User: The target is a post-transcriptional regulator from Bacillales: MEMHHWYAQVASLCESKAEEFGLLGYENVGPKDIWECVVSTYKQEPPLHQLVNDILSLKPNKYMNYLMVQMYKNS

The starting nanobody, numbered sequentially along its chain, is: QVQLQESGGGLVQAGGSLRLSCAASGSISSTILDGWYRQAPGKQREFVAISIDDFEDYAGSVKGRFTISRDNAKNTVYLQMNSLEPEDTAVYYCNVYAGFRLYWGQGTQVTVSA

This is the structural model for those sequences.
């Protein structure tokens, strides 16, 4: 599913979330990492307000689980 | 900490207009997201409007009739509602994203009579 056109509208939210994770001690998290994590869960394109909610509600443990799955797939 | 209080709700005839205000107790000049949601009795809360930086989006049922805006000098977010219909009857809630948190207001009742 291709959602690139929404990234520009929510990039500042992804930046804020990445900064939040950094302040909590989770290093090397950028806005694109937040974006990729959130959009990886969709089977169909959501409305913008749902995408916004999913970005703002993302917790570090859910992001870390996503990373573990990605590392497993690439090994 | 930010506290939000909505006002401007009330009873209005169909076709009328209302402007809802969402006054913040703390500064919101650096916030990047404002939103409005509504909940009718017995229904789930639904999206109405969102503003991210300068980009706005609306629920299809309110597009062209409702407008979200902000006045940083007054620390207030607004929802201008025109051409109101009975189906717009609900409790309206604002939210803002500040300090890595999403804050919600307590709600204001809008009732649109036929």
């Amino acid at each position: 599913m291709e959602m690139h056109h929404w990234y520009a509208q929510v990039a500042s939210l992804c930046e804020s979330k990445a900064e939040e994770f950094g302040l909590l001690g989770y290093e090397n998290v950028g806005p694109k990492d937040i974006w990729e994590c959130v959009v990886s869960t969709y089977k169909q394109e959501p409305p913008l307000h749902q995408l916004v909610n999913d970005i703002l509600s993302l917790k570090p443990n859910k992001y870390m689980n996503y990373l573990m799955v990605q590392m497993y797939k690439n090994s | 900490q930010v506290q939000l209080q909505e006002s401007g709700g009330g009873l209005v005839q169909a076709g009328g207009s209302l402007r809802l205000s969402c006054a913040a107790s703390g500064s919101i000049s650096s916030t990047i997201l404002d939103g409005w949601y509504r909940q009718a009795p017995g229904k789930q809360r639904e999206f109405v409007a969102i503003s991210i930086d300068d980009f706005e989006d609306y629920a299809g049922s309110v597009k062209g009739r409702f407008t979200i805006s902000r006045d940083n000098a007054k620390n207030t977010v607004y929802l201008q509602m025109n051409s109101l219909e009975p189906e717009d009857t609900a409790v309206y809630y604002c939210n803002v994203y500040a300090g890595f948190r999403l804050y919600w207001g307590q709600g204001t009742q809008v009732t649109v009579s036929a």

Expert: None of these binders has been made or tested, so all structures and binding effects are computed predictions.

User: What does I32W+L33P+Y97R do?

Expert: In CDR1, I32 touches the target's S12 and L13, and L33 touches its L13 and V52. Y97, in CDR3, hydrogen-bonds to target S16 and packs against S16 and L56. The mutant is strongly disfavored by the calculation and has no reliable pose. Added bulk, a constrained backbone or the new charge could each be responsible.

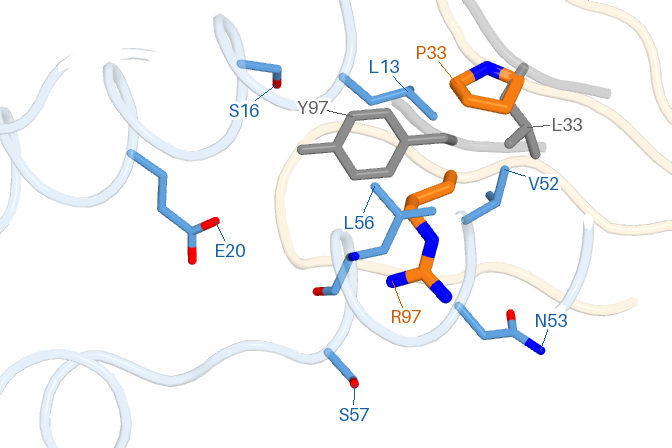
Y97R and L33P near target L13, S16, V52 and L56, overlaid on the starting pose, with old side chains gray, new ones orange and target residues blue. Throughout, dashed lines are the polar contacts of just the one model drawn; some don't hold up in repeat predictions, and the text doesn't count them.

User: What about D53L?

Expert: This CDR2 aspartate hydrogen-bonds to target S12. Predicted affinity decreases, and the binder's placement becomes uncertain. Leucine's side chain cannot form that bond, which may matter in the starting sequence.

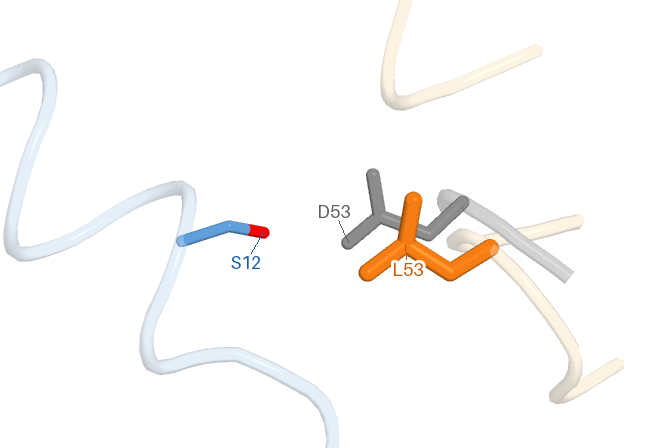
D53L beside target S12.

User: And Y97E?

Expert: The tyrosine offers a hydroxyl to target S16 and a ring to target L56. Predicted affinity is much lower, with no dependable pose. Glutamate can accept hydrogen bonds, but it probably suits the leucine poorly and may be repelled by the target's nearby E20.

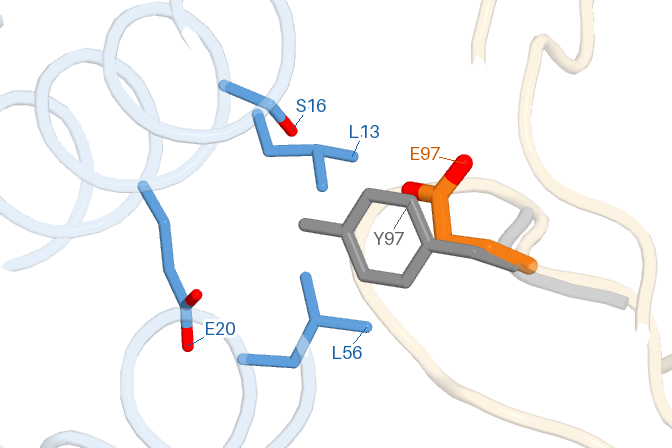
Y97E overlaid on the starting pose, with target L13, S16, E20 and L56.

User: How does Y97R fare by itself?

Expert: It removes the same contacts with target S16 and L56. This is a far poorer predicted binder, again without a settled pose. Since both charges fare badly, the site seems to prefer a neutral ring. This change alone could account for the first mutant's loss, leaving its CDR1 changes unjudged.

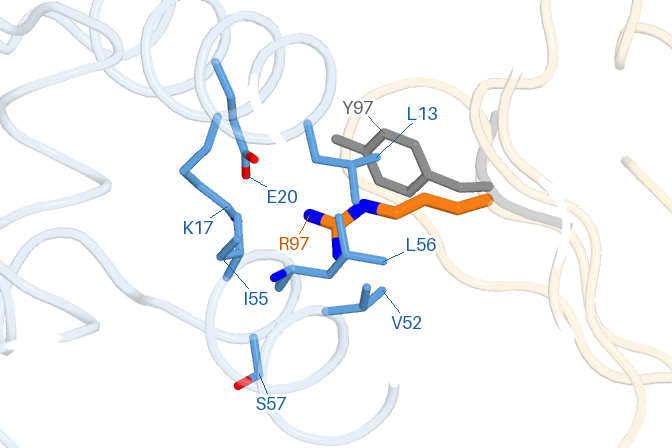
Y97R overlaid on the starting pose, with target L13, K17, E20 and L56.

User: What happens with I52S+Y97F+F100Y?

Expert: The binder's I52, in CDR2, rests on target L13, and Y97 bonds to target S16. F100, in CDR3, lies along the target's S16, E19, E20 and L23. The combination is predicted to be very harmful, and no convincing pose emerges. Both rings remain, so the cost may come from the smaller, polar serine, the hydroxyl lost at 97 or the one added at 100.

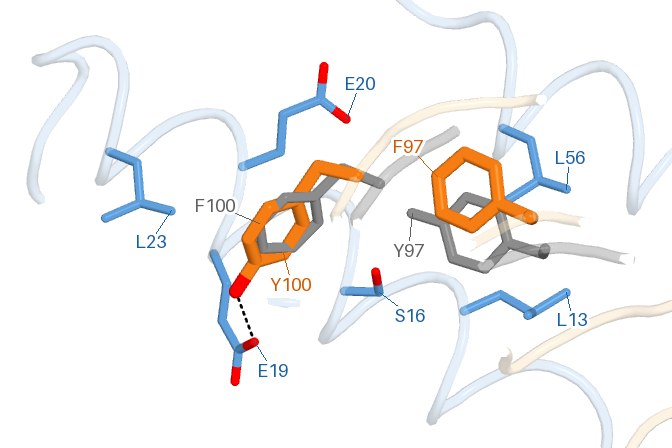
F100Y and Y97F with target S16, E19, E20, L23 and L56.

User: And I32Y+L33V+F55D?

Expert: I32 and L33 share target L13, while F55, in CDR2, packs against the target's W6, Q9 and L48. Predicted affinity is lower, and the pose is unresolved. Aspartate is plausibly a poor partner for tryptophan and leucine, though the CDR1 changes may contribute too.

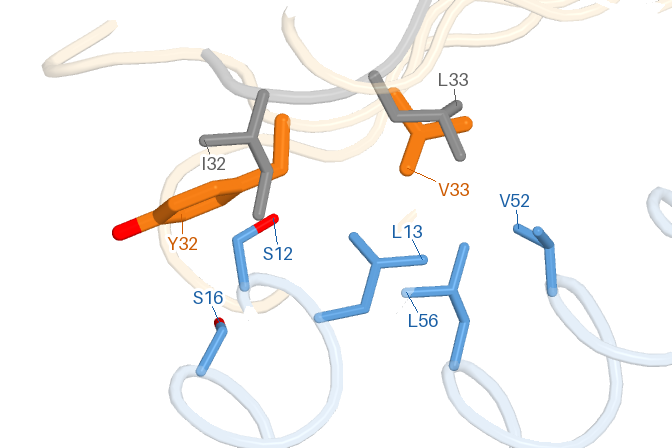
L33V and I32Y with target S12, L13, S16, V52 and L56.

User: What about I52L+F55Y+F100T?

Expert: I52 meets target L13, F55 covers the patch around target W6, and F100 spans target S16 to L23. The calculation heavily disfavors this mutant and cannot place it reliably. Threonine is probably too short to cover the helical surface that phenylalanine does, but the two milder changes cannot be cleared.

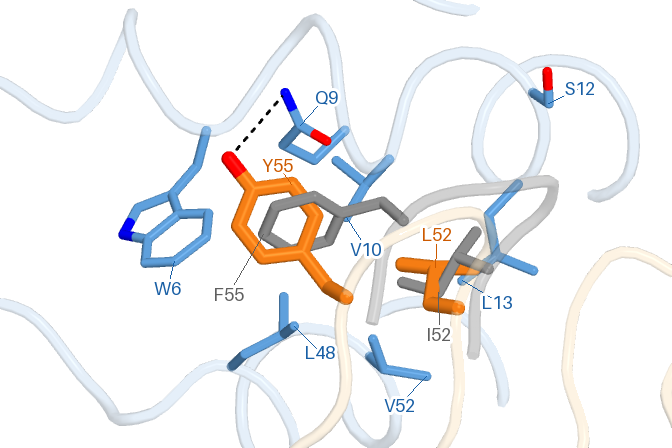
F55Y and I52L with target W6, Q9, L13, L48 and V52.

User: How does L33D+I50V+D53N do?

Expert: L33 and CDR2's I50 both touch target V52, and D53 bonds to target S12. Predicted affinity falls sharply, with no trustworthy pose. One possible reason is that aspartate brings charge to a hydrophobic contact while valine shortens another.

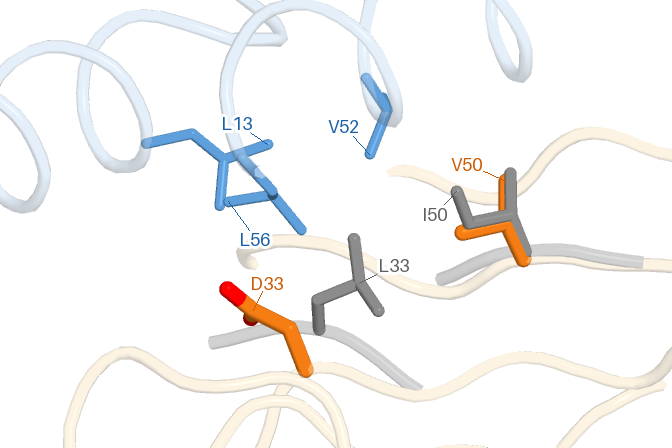
L33D and I50V overlaid on the starting pose, with target L13, V52 and L56.

User: And I32F+F55I+F100L?

Expert: I32 sits against target S12 and L13, and the two phenylalanines reach target W6 and L23, respectively. The result is a much poorer predicted binder whose position is unclear. All three replacements are hydrophobic, which suggests that shape matters as well as oiliness.

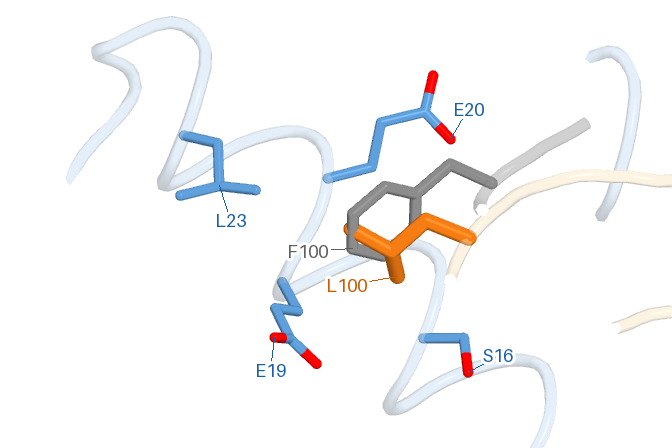
F100L with target S16, E19, E20 and L23.

User: What does I52F+Y97H+F100Y give?

Expert: I52 contacts target L13, and Y97 and F100 both meet target S16. These changes are predicted to be harmful, and the pose is uncertain. Histidine keeps a ring that can hydrogen-bond but has a shorter reach, while phenylalanine may crowd position 52. Their effects cannot be separated from that of F100Y.

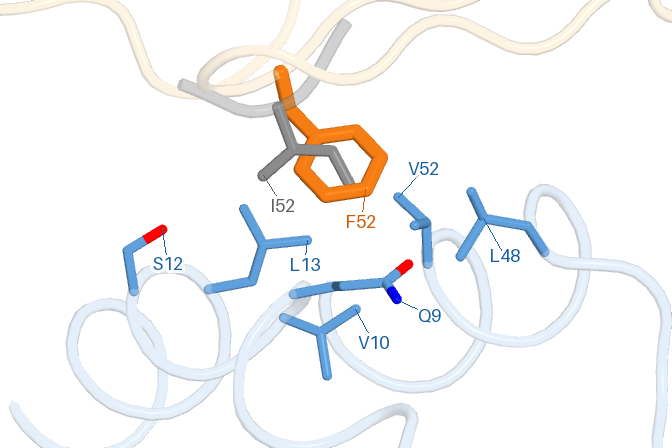
I52F with target Q9, V10, L13, L48 and V52.

User: What about I50L+F55L+Y97F?

Expert: I50 touches target V52, F55 touches target W6, Q9 and L48, and Y97 touches target S16 and L56. Predicted affinity decreases greatly, and no firm pose is found. Though conservative, the changes remove a ring at 55 and a hydrogen-bonding group at 97, either of which might be costly.

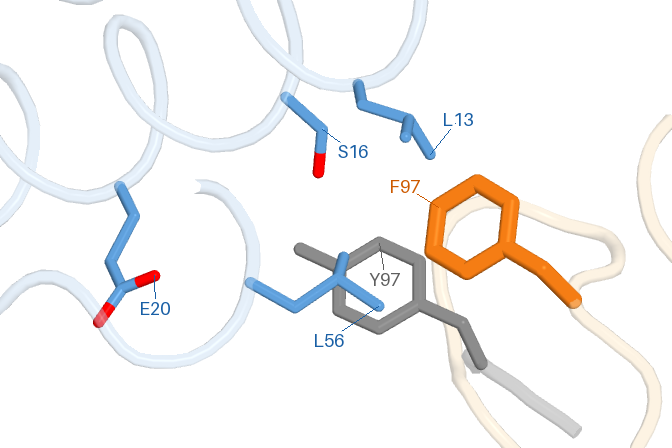
Y97F with target L13, S16, E20 and L56.

User: And I32F+I52H+D53I?

Expert: Both isoleucines lean on target L13, and D53 bonds to the adjacent S12. This mutant is strongly disfavored by the calculation and lacks a reliable pose. Two new rings, one polar, may fit badly around the leucine. The starting design remains the running best.

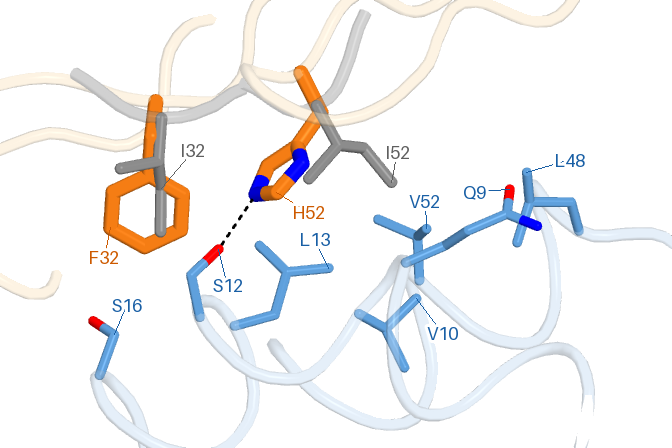
I52H and I32F with target Q9, S12, L13, L48 and V52.

User: What happens with T31A+D53L+R101T?

Expert: T31 in CDR1 and R101 in CDR3 make no consistent contact with the target, while D53 has its bond to target S12. Predicted affinity increases, and this becomes the running best. A31 and T101 also lack steady contacts, and L53 only grazes S12, so the contacts do not explain the gain. Because D53L alone is disfavored, one or both accompanying changes seem to help, perhaps through loop shape. The S12 bond appears dispensable in this setting.

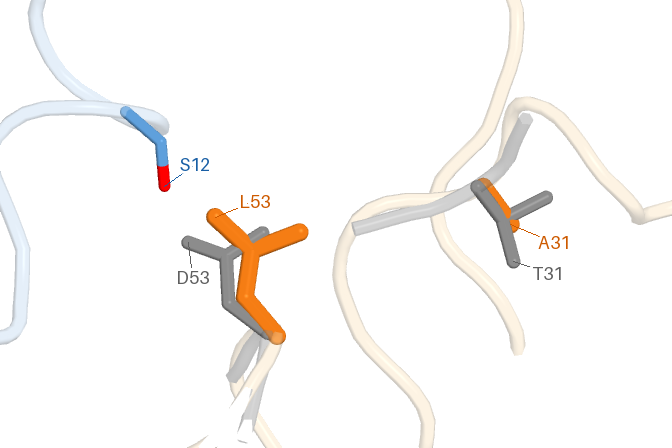
D53L and T31A, with target S12.

User: What does I32L do on that background?

Expert: I32 packs against target S12 and L13. The mutant is a better predicted binder, and the change is carried forward. Leucine touches the same two residues. It is the same size as isoleucine but branches farther from the backbone, which may let it sit more comfortably on the helix.

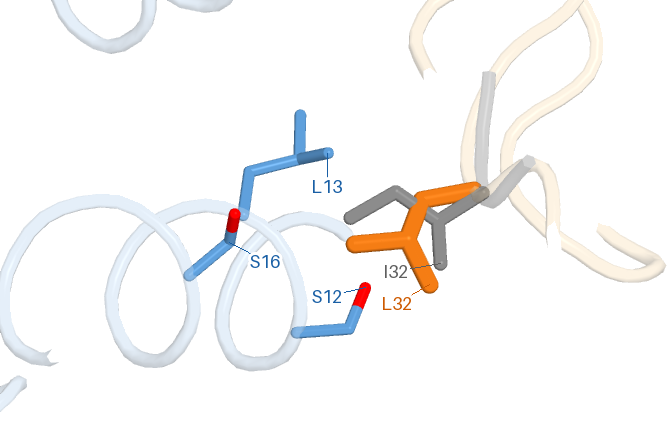
I32L with target S12, L13 and S16.

User: And adding S29A+S30G+E56P?

Expert: The binder's S29 and S30, in CDR1, and E56, in CDR2, have no lasting contact with the target. The calculation favors this mutant, making it the running best. The new residues make no steady contacts either, but the binder's I52 now also reaches target L48 and V52. Glycine permits more backbone shapes and proline fewer, so the loops may settle differently, though no single change can be credited.

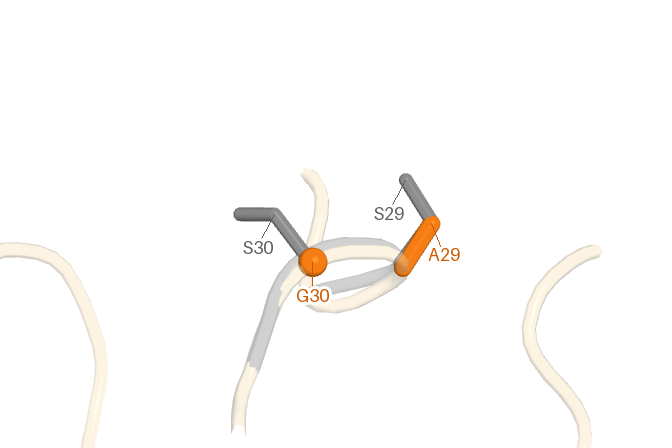
S29A and S30G, with no target residue close enough to be drawn.

User: What about L33E+Y97R+F100A?

Expert: In the running best, L33 touches target V52, Y97 bonds to target S16 and packs against L56, and F100 spans target S16 to L23. Predicted affinity is far lower, with no credible pose. Y97R is already damaging alone in the starting design, and charge at 33 and the loss of the ring at 100 may add to the harm.

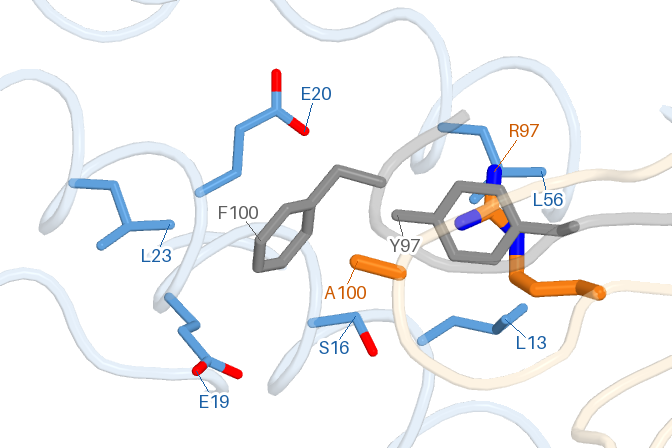
Y97R and F100A with target L13, S16, E19, E20, L23 and L56.

User: And L33I+F55W+F100D?

Expert: L33 rests on target V52, F55 on target W6, Q9 and L48, and F100 on target S16, E19, E20 and L23. The set is predicted to be very harmful, leaving the pose undetermined, and the running best stands. Aspartate would face two target glutamates, a likely source of repulsion, although the bulkier tryptophan and reshaped position 33 could also matter.

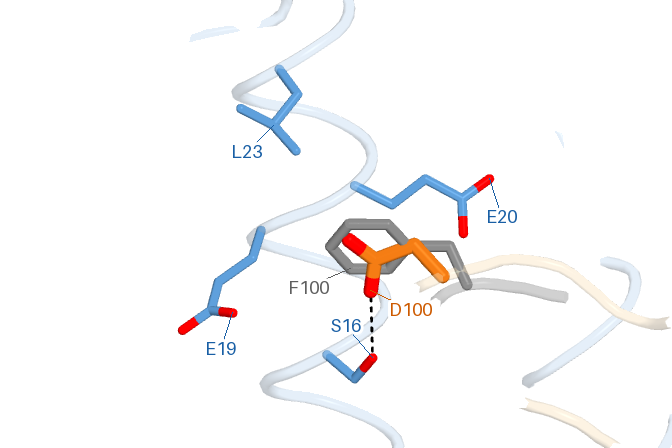
F100D with target S16, E19, E20 and L23.

User: Which design is best overall, and what does this target want?

Expert: The best carries S29A+S30G+T31A+I32L+D53L+E56P+R101T: QVQLQESGGGLVQAGGSLRLSCAASGSIAGALLDGWYRQAPGKQREFVAISILDFPDYAGSVKGRFTISRDNAKNTVYLQMNSLEPEDTAVYYCNVYAGFTLYWGQGTQVTVSA

It is a far better predicted binder than the start, and its interface is modelled with moderate confidence.

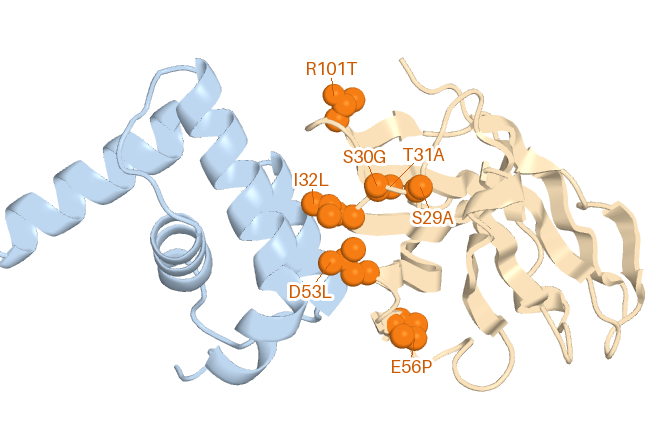
The whole final complex, with the target pale blue, the binder pale orange and side chains that differ from the start as orange spheres.

The predictions favor mostly hydrophobic side chains against the target's helices. In CDR1, leucine at 32 is preferred over isoleucine against target S12 and L13, and L33 covers target V52. In CDR2, I50 meets target L48 and H49, I52 meets target L13, L48 and V52, and D57 adds a contact with target L48. Framework F47 rests on target H49.

The predictions also favor keeping three aromatic residues: F55 against target W6, Q9 and L48, F100 along target S16 to L23, and Y97, which bonds to target S16 and packs against L56. The evidence is clearest for Y97, since the phenylalanines are only ever changed in combinations.

Avoid glutamate or arginine at 97, and be cautious about charge at 33, 55 and 100 or rings at 32 and 52. The predicted gains come from subtly reshaping one contact and from combined changes in the surrounding loops, with all three aromatic residues left in place.